# Side-chain changes in an antibody Fv modelled against a bacterial heavy-metal-associated domain-containing protein

Target, a heavy-metal-associated domain-containing protein: MTTTTITIQGMHCDGCAQRLKQVLEREPGVERAEVSLVGGEARVTHDSQTTTSRLRQAIERAGYEAPSAT

Starting Fv, numbered sequentially along each chain: VH: QVQLQQSGDDLVKPGASVKLSCKASGYTFTKHAMDWIKQRPGQGLEWIGRIFPKYDETYYNEIFKGKATLTVDISSSTAYIQLSSLSSEDSAVYFCARAGRLDRPSGYWGQGTSVTVSS VL: DIQMTQSPASLSASVGETVTITCRTSGDILFFLAWYQQKQGKSPQLLVYNTKTLADGVPSRFSGSGSVTQYTLKISSLQPEDFGNYYCQHNDDLSWTFGGGTKVEIK

Predicted starting complex, target first:
């Protein structure tokens, strides 16, 4: 299991963070996602079935920006 | 300023196909999905589908699978909908709308294109 | 998939009255509920998003409320320019869902 931190721009409500958690946890290989409204980021615990690129794509499909990840 | 300019109205024959366009300006075309919405005369709004230009991915309302095909041309910042095997039930106004984020749907709609299927 | 039931289908009211439109959802939509106004022959215009946030330029006589599966648009002190059709809308990352619409007639 690896934890990837993804910066999220455009997230402005608690419901946004809660729904993005669901969106990210729907991705294959994701065990859990912690989405912080205040921090503007997601911390995603996942295995090798997914990639940082796929996780960023999931955020972009929801209409937010994911400019960086570590 | 975000603008969505749709193609002109069409009069078409039953059984034919039509392709409608939605030209986007004022934003980075690949950063937002595009939705298509149908409205029959005197009826409500029906979501047809969504296309993500960056990934060329499409999602359809089940009732429009086989009827509608969504495509994009990134070089011209234009989204398209093709409607096949036209019948009177396809006579409607078709809108494009730039997809928003989860908490704020689009405030950016095209002006609509009226398709009339005549016998 | 989320189903949305909008009521009433139509209503008539006099200028100055307060009207209420309701949208019920088949599941919890986490406040991701918008309201659109559509005048005849025009594109829909966003009025309210995220349940209660007014879009830019929308008069304060419009207000949204609700939670979980029941949401309400209230129009206080109805004006002649408020007649038209109103739609609730839910957005997710892959699709849109619209309510059936409410026609508001001024009498």
């Amino acid at each position: 299991m690896t934890t990837t931190t993804i910066t999220i721009q455009g997230m402005h409500c608690d419901g946004c963070a809660q729904r993005l958690k669901q969106v990210l946890e729907r991705e294959p290989g994701v065990e859990r996602a912690e989405v912080s409204l205040v921090g503007g980021e997601a911390r995603v615990t996942h295995d090798s079935q997914t990639t940082t690129s796929r996780l960023r794509q999931a955020i972009e499909r929801a209409g937010y920006e994911a400019p960086s990840a570590t | 300023q975000v603008q969505l300019q749709q193609s002109g109205d069409d009069l078409v024959k039953p059984g034919a196909s039509v392709k409608l366009s939605c030209k986007a300006s004022g934003y980075t075309f690949t950063k937002h999905a595009m939705d298509w919405i149908k409205q029959r005369p005197g009826q409500g709004l029906e979501w047809i589908g969504r296309i993500f230009p960056k990934y060329d991915e499409t999602y359809y309302n089940e009732i429009f699978k086989g009827k509608a095909t969504l495509t994009v041309d990134i070089s011209s910042s234009t989204a398209y909908i093709q409607l096949s095997s036209l019948s009177s039930e396809d006579s409607a106004v078709y809108f494009c709308a730039r997809a928003g984020r989860l908490d704020r749907p689009s405030g950016y709609w095209g002006q609509g294109t009226s398709v009339t299927v005549s016998s | 998939d989320i189903q949305m039931t909008q009521s009433p289908a139509s209503l008539s009211a006099s200028v100055g009255e307060t009207v209420t439109i309701t949208c019920r959802t088949s599941g919890d939509i986490l406040f991701f509920l918008a309201w659109y106004q559509q005048k005849q022959g025009k594109s829909p215009q966003l009025l309210v998003y995220n349940t209660k946030t007014l879009a830019d330029g929308v008069p304060s006589r419009f207000s949204g409320s609700g939670s979980v599966t029941q949401y309400t648009l209230k129009i206080s002190s109805l004006q002649p320019e408020d007649f038209g059709n109103y739609y609730c809308q839910h957005n997710d990352d892959l699709s849109w869902t619209f309510g059936g619409g409410t026609k508001v007639e001024i009498k």

All structures and binding outcomes described here were predicted by computation, and none was measured.

## CDR-H2 and the surrounding loops

In trial 1, heavy F52Y/light F32Y weakened predicted binding. Heavy Tyr52 still lay against target Arg61 and added a hydrogen bond to its backbone. Light Phe32 had covered target Gly15, Cys16 and Arg19, whereas tyrosine retained only Arg19, suggesting that a hydroxyl suited this helical surface poorly. As after every trial without a predicted gain, the parent sequence (the best design so far) was kept.

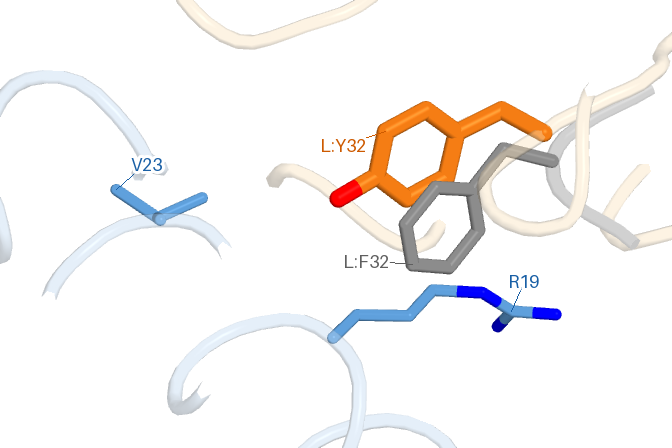
Light F32Y near target Arg19 and Val23, with the old binder overlaid on the new pose, the old side chain gray, the new one orange and target residues blue. The close-ups each come from a single predicted structure, whose polar contacts are dashed; the description keeps to bonds found in a majority of the models.

Trial 2, heavy Y55P/light D92Y, was strongly disfavored by the calculation. Heavy Tyr55 had rested against target Gln57 and hydrogen-bonded to Glu60, while light Asp92 only grazed target Arg19. The variant could not be placed reliably, leaving its contacts uncertain. Proline lacks tyrosine's hydroxyl and constrains the backbone, so it may have disturbed CDR-H2.

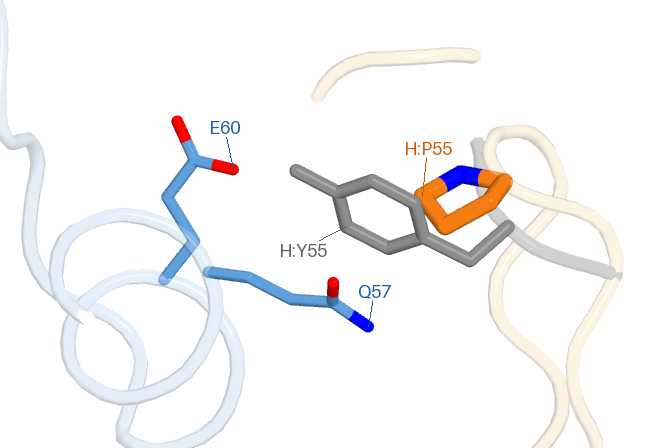
Heavy Y55P near target Gln57 and Glu60, with the variant overlaid on the earlier design's pose.

With heavy Y55N/light D28R in trial 3, computed binding went down. Heavy Asn55 lost the hydrogen bond to target Glu60 and scarcely reached Gln57. Light position 28 made no consistent contact as either residue, so the shorter side chain at heavy 55 was the likelier cause.

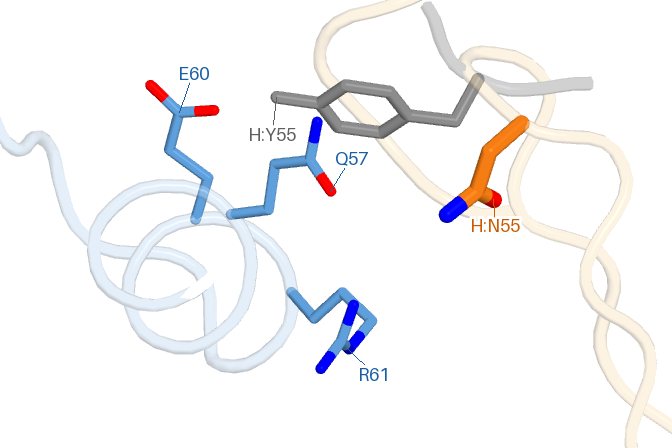
Heavy Y55N with target Gln57, Glu60 and Arg61.

Trial 4, heavy R101S/light L30D, left predicted binding essentially unchanged. Heavy Ser101 met target Gly63 and Tyr64 as arginine had, suggesting that this loop did not require a long, charged partner. Light Asp30 gave up leucine's contacts with target Gln18 and Arg19, while heavy Asp103 gained hydrogen bonds to target His12 and Tyr64 that involved backbone atoms. Gains and losses may have cancelled.

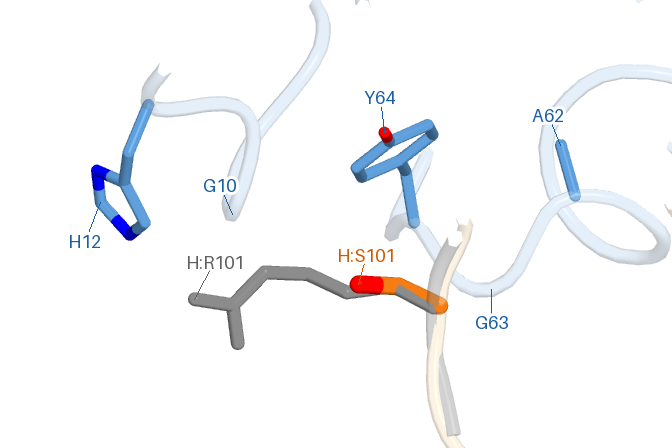
Heavy R101S with target His12, Ala62, Gly63 and Tyr64.

The predicted effect of heavy R50S/F52Y in trial 5 was negative. Serine removed heavy Arg50's marginal contact with target Arg61, and heavy Tyr52 touched Glu60 as well as Arg61. Elsewhere, heavy Leu102 lost target Tyr64. Both Tyr52 variants had thus added an interaction without a net predicted benefit, although each carried a second change.

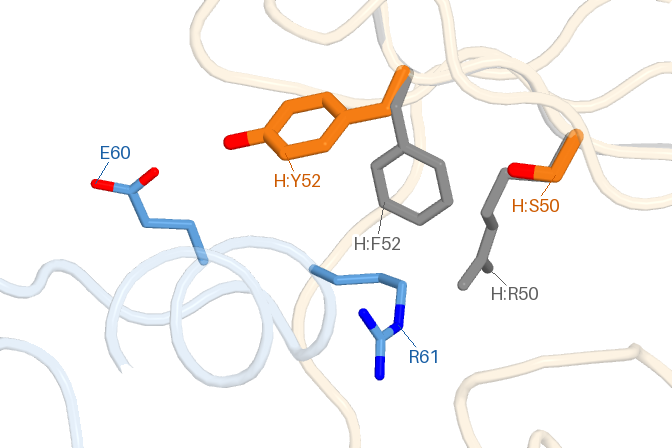
Heavy R50S/F52Y with target Glu60 and Arg61.

Trial 6 introduced heavy F52L/D103S, and predicted binding was weaker. Heavy Leu52 preserved the contact with target Arg61. Heavy Asp103 had adjoined target Cys16 and hydrogen-bonded to Tyr64, but the shorter serine only brushed these residues and Cys13. Heavy Arg101 also lost Tyr64. A looser CDR-H3 may have outweighed a new salt bridge between light Asp93 and target Arg61.

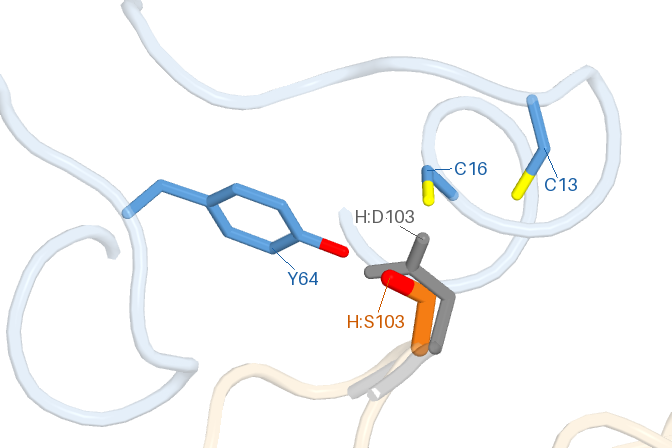
Heavy D103S with target Cys13, Cys16 and Tyr64.

Light F32W/D93Q, in trial 7, was disfavored by the calculation. Like tyrosine, light Trp32 kept target Arg19 but lost Gly15 and Cys16, suggesting little room for anything larger than phenylalanine. Neutral light Gln93 retained target Val23 but gave up Ala62 and the salt bridge to Arg26. Light Asn50 gained a hydrogen bond to target Arg19, while heavy Leu102 lost Tyr64.

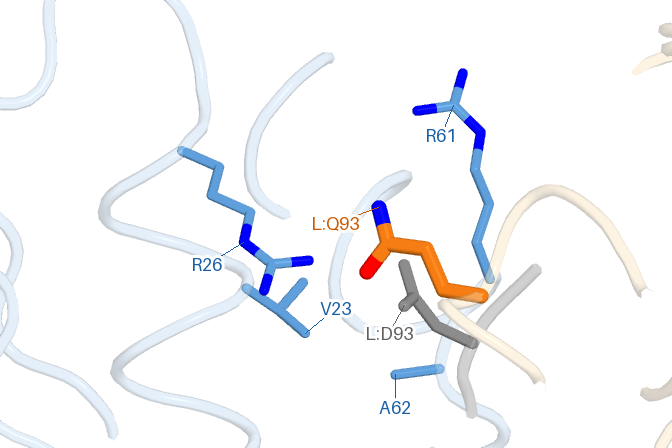
Light D93Q with target Val23, Arg26, Arg61 and Ala62.

## CDR-H3 and its light-chain neighbours

In trial 8, heavy R104F raised computed binding and became part of the parent sequence. Neither residue consistently touched the target, although light Leu94 gained a contact with target Arg61. The benefit was probably indirect, perhaps through the shape of CDR-H3 or the removal of positive charge from a binder facing several arginines.

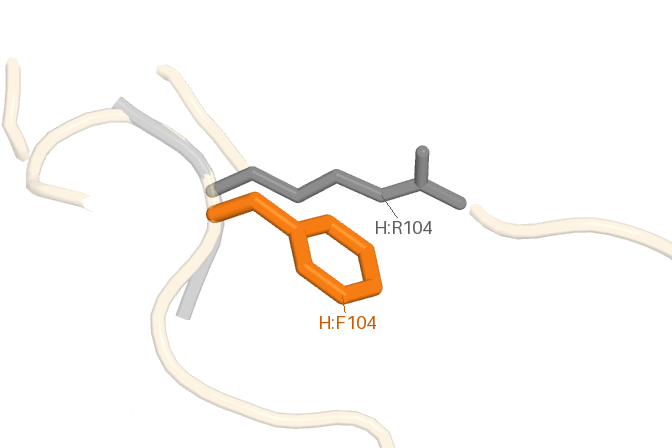
Heavy R104F, with no target residue close enough to be drawn.

Predicted binding was much weaker after heavy R101W/light D93N in trial 9. Heavy Trp101 kept target Gly63 but exchanged Tyr64 for Ala62. Light Asn93 stayed against target Val23 and Ala62, yet lost the salt bridge that Asp93 made with Arg19 in this parent sequence. Light Asp92 also lost its bridge to Arg19, and light Leu94 left Arg61. Added bulk and lost charge pairing may both have contributed, despite a new salt bridge from heavy Lys31 to target Glu65.

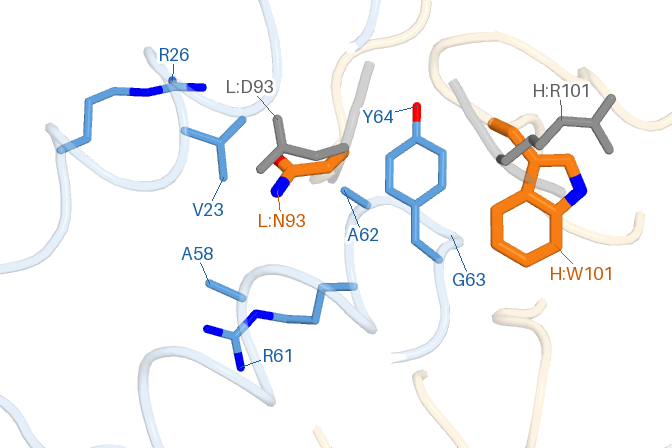
Heavy R101W/light D93N with target Val23, Arg26, Ala62, Gly63 and Tyr64.

Trial 10, heavy L102F/light K52N, was favored by the calculation, and both changes were carried forward. Heavy Leu102 had contacted target Arg19, Ala62 and Tyr64. Phenylalanine kept these and reached Cys16 and Leu20, though the backbone hydrogen bond to Ala62 was no longer seen. Light Phe32 also gained target Cys13. Light position 52 remained out of contact, so fuller occupation of this largely nonpolar pocket was the likelier, though not isolated, cause.

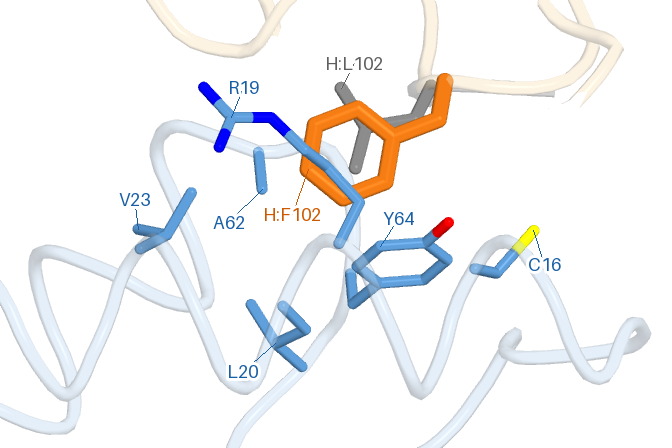
Heavy L102F with target Cys16, Arg19, Leu20, Val23, Ala62 and Tyr64.

In trial 11, heavy F102Y/light L94Q sent computed binding sharply down. Heavy Tyr102 lost target Cys16 and Leu20, the residues that phenylalanine had gained, perhaps because a hydroxyl was costly to bury there. Light Gln94 gave up leucine's faint contact with target Arg61, and light Asp93 lost its salt bridge to Arg19.

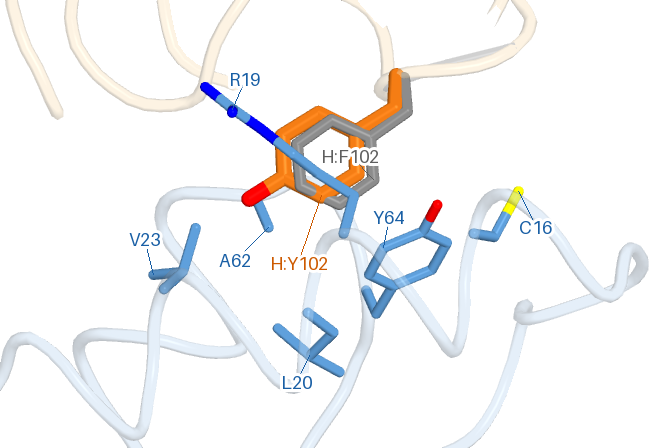
Heavy F102Y with target Cys16, Arg19, Leu20, Ala62 and Tyr64.

Heavy G100S/R101L had a large negative predicted effect in trial 12. Serine lost heavy Gly100's slight contact with target Ala62 and Gly63. Heavy Leu101 left Gly63 and Tyr64 and merely skimmed Arg19 and Arg61. Heavy Phe102 lost target Leu20, light Phe32 lost Cys13, and light Asp93 lost its bridge to Arg19. This pattern suggested a displaced loop, possibly because glycine had allowed a backbone shape that serine resisted.

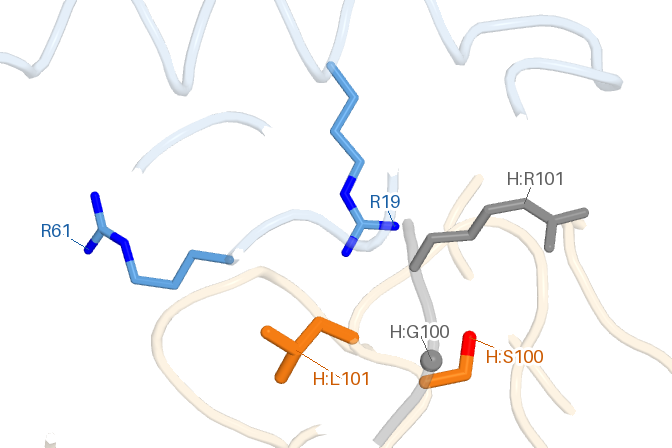
Heavy G100S/R101L near target Arg19 and Arg61, with the old binder overlaid on the new pose.

## Contacts along the target's helices and adjoining loops

Trial 13 combined heavy Y55K/light L30N, and predicted binding was far weaker. Heavy Lys55 still touched target Gln57, but did not replace tyrosine's hydrogen bond to Glu60 with a salt bridge, despite its complementary charge. Light Asn30 lost target Gln18 and Arg19, heavy Phe102 lost Cys16, and light Asp93 no longer paired with Arg19. Leu30 had been replaced without net cost in trial 4, which cast more suspicion on heavy 55, though the backgrounds differed.

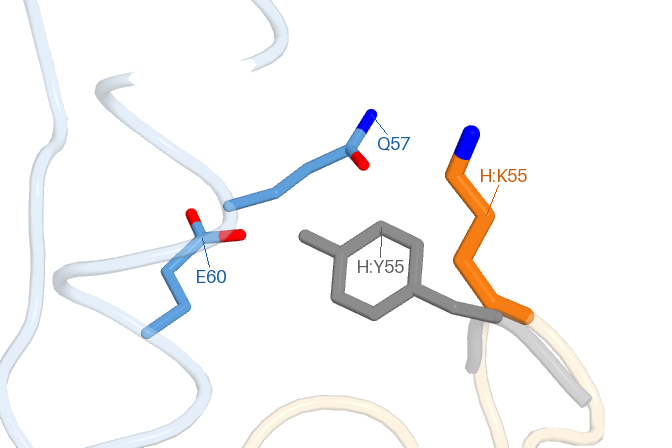
Heavy Y55K with target Gln57 and Glu60.

Computed binding went up with heavy R101T/light W96S in trial 14, and this variant became the parent sequence. Heavy Thr101 preserved the contacts with target Gly63 and Tyr64, as serine had, consistent with a small polar residue fitting there. Neither tryptophan nor serine at light 96 held a contact with the target, and light Asp93 lost its bridge to Arg19. The contacts did not explain the gain, and neither change could be credited alone.

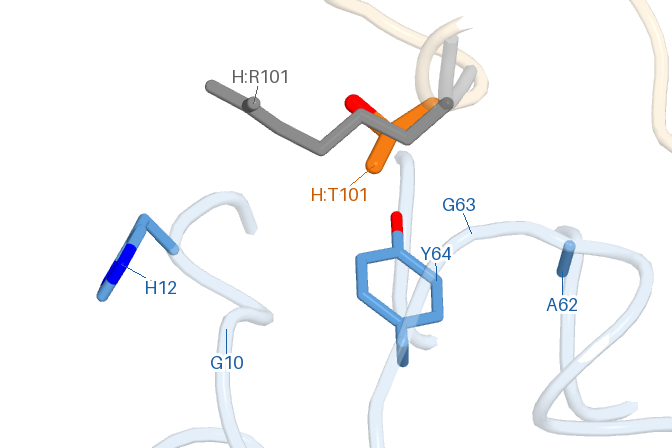
Heavy R101T with target His12, Ala62, Gly63 and Tyr64.

The calculation strongly disfavored heavy F52R/D103L in trial 15. Heavy Arg52 kept target Arg61 and hydrogen-bonded to its backbone, but brought like charges together. Heavy Leu103 met target Cys13 and Cys16 as aspartate had, while heavy Phe102 lost Cys16 and light Leu94 lost Arg61. Repulsion or a shift in CDR-H3 may have been responsible.

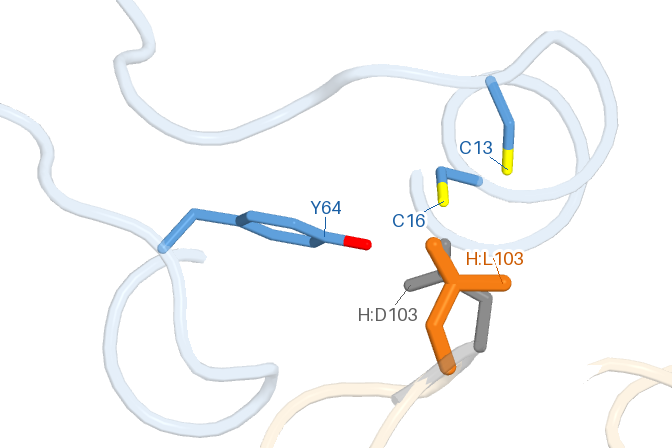
Heavy D103L with target Cys13, Cys16 and Tyr64.

In trial 16, heavy F102G weakened predicted binding. Glycine vacated the pocket lined by target Cys16, Arg19 and Leu20, and only grazed Ala62, Gly63 and Tyr64. Heavy Thr101 lost Tyr64, while heavy Asp103 traded target Cys16 for contact with Met11 and hydrogen bonds to His12. This single change showed that phenylalanine contributed to computed binding, and that the new polar contacts did not make up for its removal.

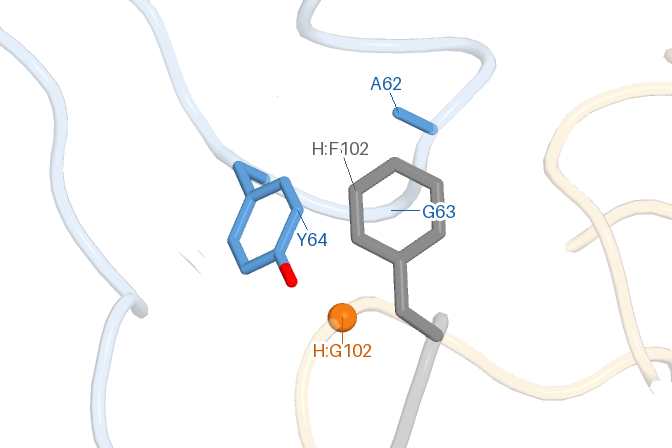
Heavy F102G near target Ala62, Gly63 and Tyr64, with the old binder overlaid on the new pose.

Light D93A/L94A, in trial 17, lowered computed binding substantially. Light Ala93 retained target Ala62 but lost Val23 and the salt bridge that Asp93 made with Arg26 in this parent sequence. Light Ala94 no longer reached target Arg61. Heavy Phe52 gained target Glu60 and heavy Tyr59 hydrogen-bonded to Arg61, but these apparently could not replace the charge and nonpolar surface removed from CDR-L3.

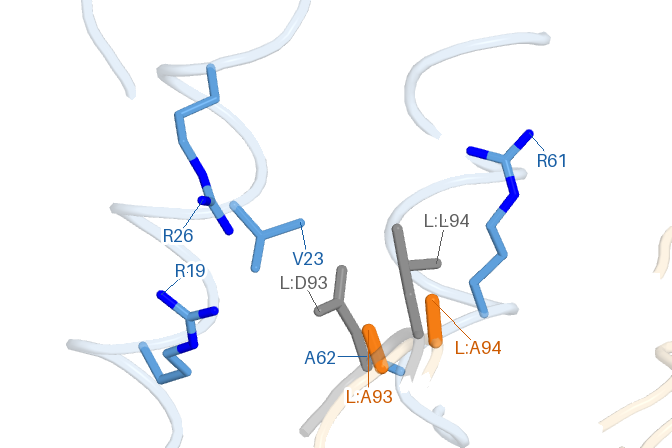
Light D93A/L94A with target Arg19, Val23, Arg26, Arg61 and Ala62.

## The interface as a whole

The best design came from trial 14 and carried heavy R101T/L102F/R104F and light K52N/W96S. Its interface was modelled with confidence, and its predicted binding was far stronger than that of the starting Fv.

Final Fv: VH: QVQLQQSGDDLVKPGASVKLSCKASGYTFTKHAMDWIKQRPGQGLEWIGRIFPKYDETYYNEIFKGKATLTVDISSSTAYIQLSSLSSEDSAVYFCARAGTFDFPSGYWGQGTSVTVSS VL: DIQMTQSPASLSASVGETVTITCRTSGDILFFLAWYQQKQGKSPQLLVYNTNTLADGVPSRFSGSGSVTQYTLKISSLQPEDFGNYYCQHNDDLSSTFGGGTKVEIK

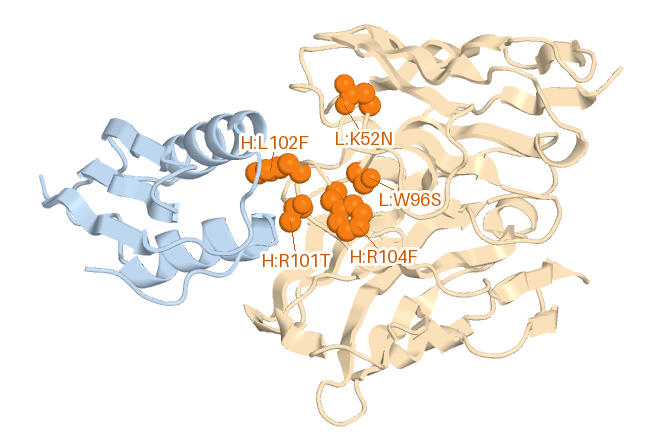
The whole final complex, with the target pale blue, the binder pale orange and side chains that differ from the start as orange spheres.

The predictions favored phenylalanine at heavy 102, filling the pocket formed by target Cys16, Arg19, Leu20, Ala62 and Tyr64. Beside it, they favored glycine at heavy 100, threonine at 101 against target Gly63 and Tyr64, aspartate at 103 near Cys13 and Cys16, and phenylalanine over arginine at the noncontacting position 104. In CDR-H2, the preferred designs kept heavy Phe52 against target Arg61 and heavy Tyr55 hydrogen-bonded to Glu60. They also kept light Phe32 across target Gly15, Cys16 and Arg19, and light Leu94 against Arg61.

Complementary charges surrounded these contacts. Light Asp92, light Asp93 and heavy Glu57 paired with target Arg19, Arg26 and Arg61, respectively, while heavy Lys54 and Lys31 paired with target Glu60 and Glu65.

Most changes were made in pairs, so preferences at single positions remain inferences. With that limit, the predictions argued against tyrosine or glycine at heavy 102, large hydrophobic residues at heavy 101, larger rings at light 32, neutralizing light Asp93, and replacing heavy Phe52, Tyr55 or Asp103.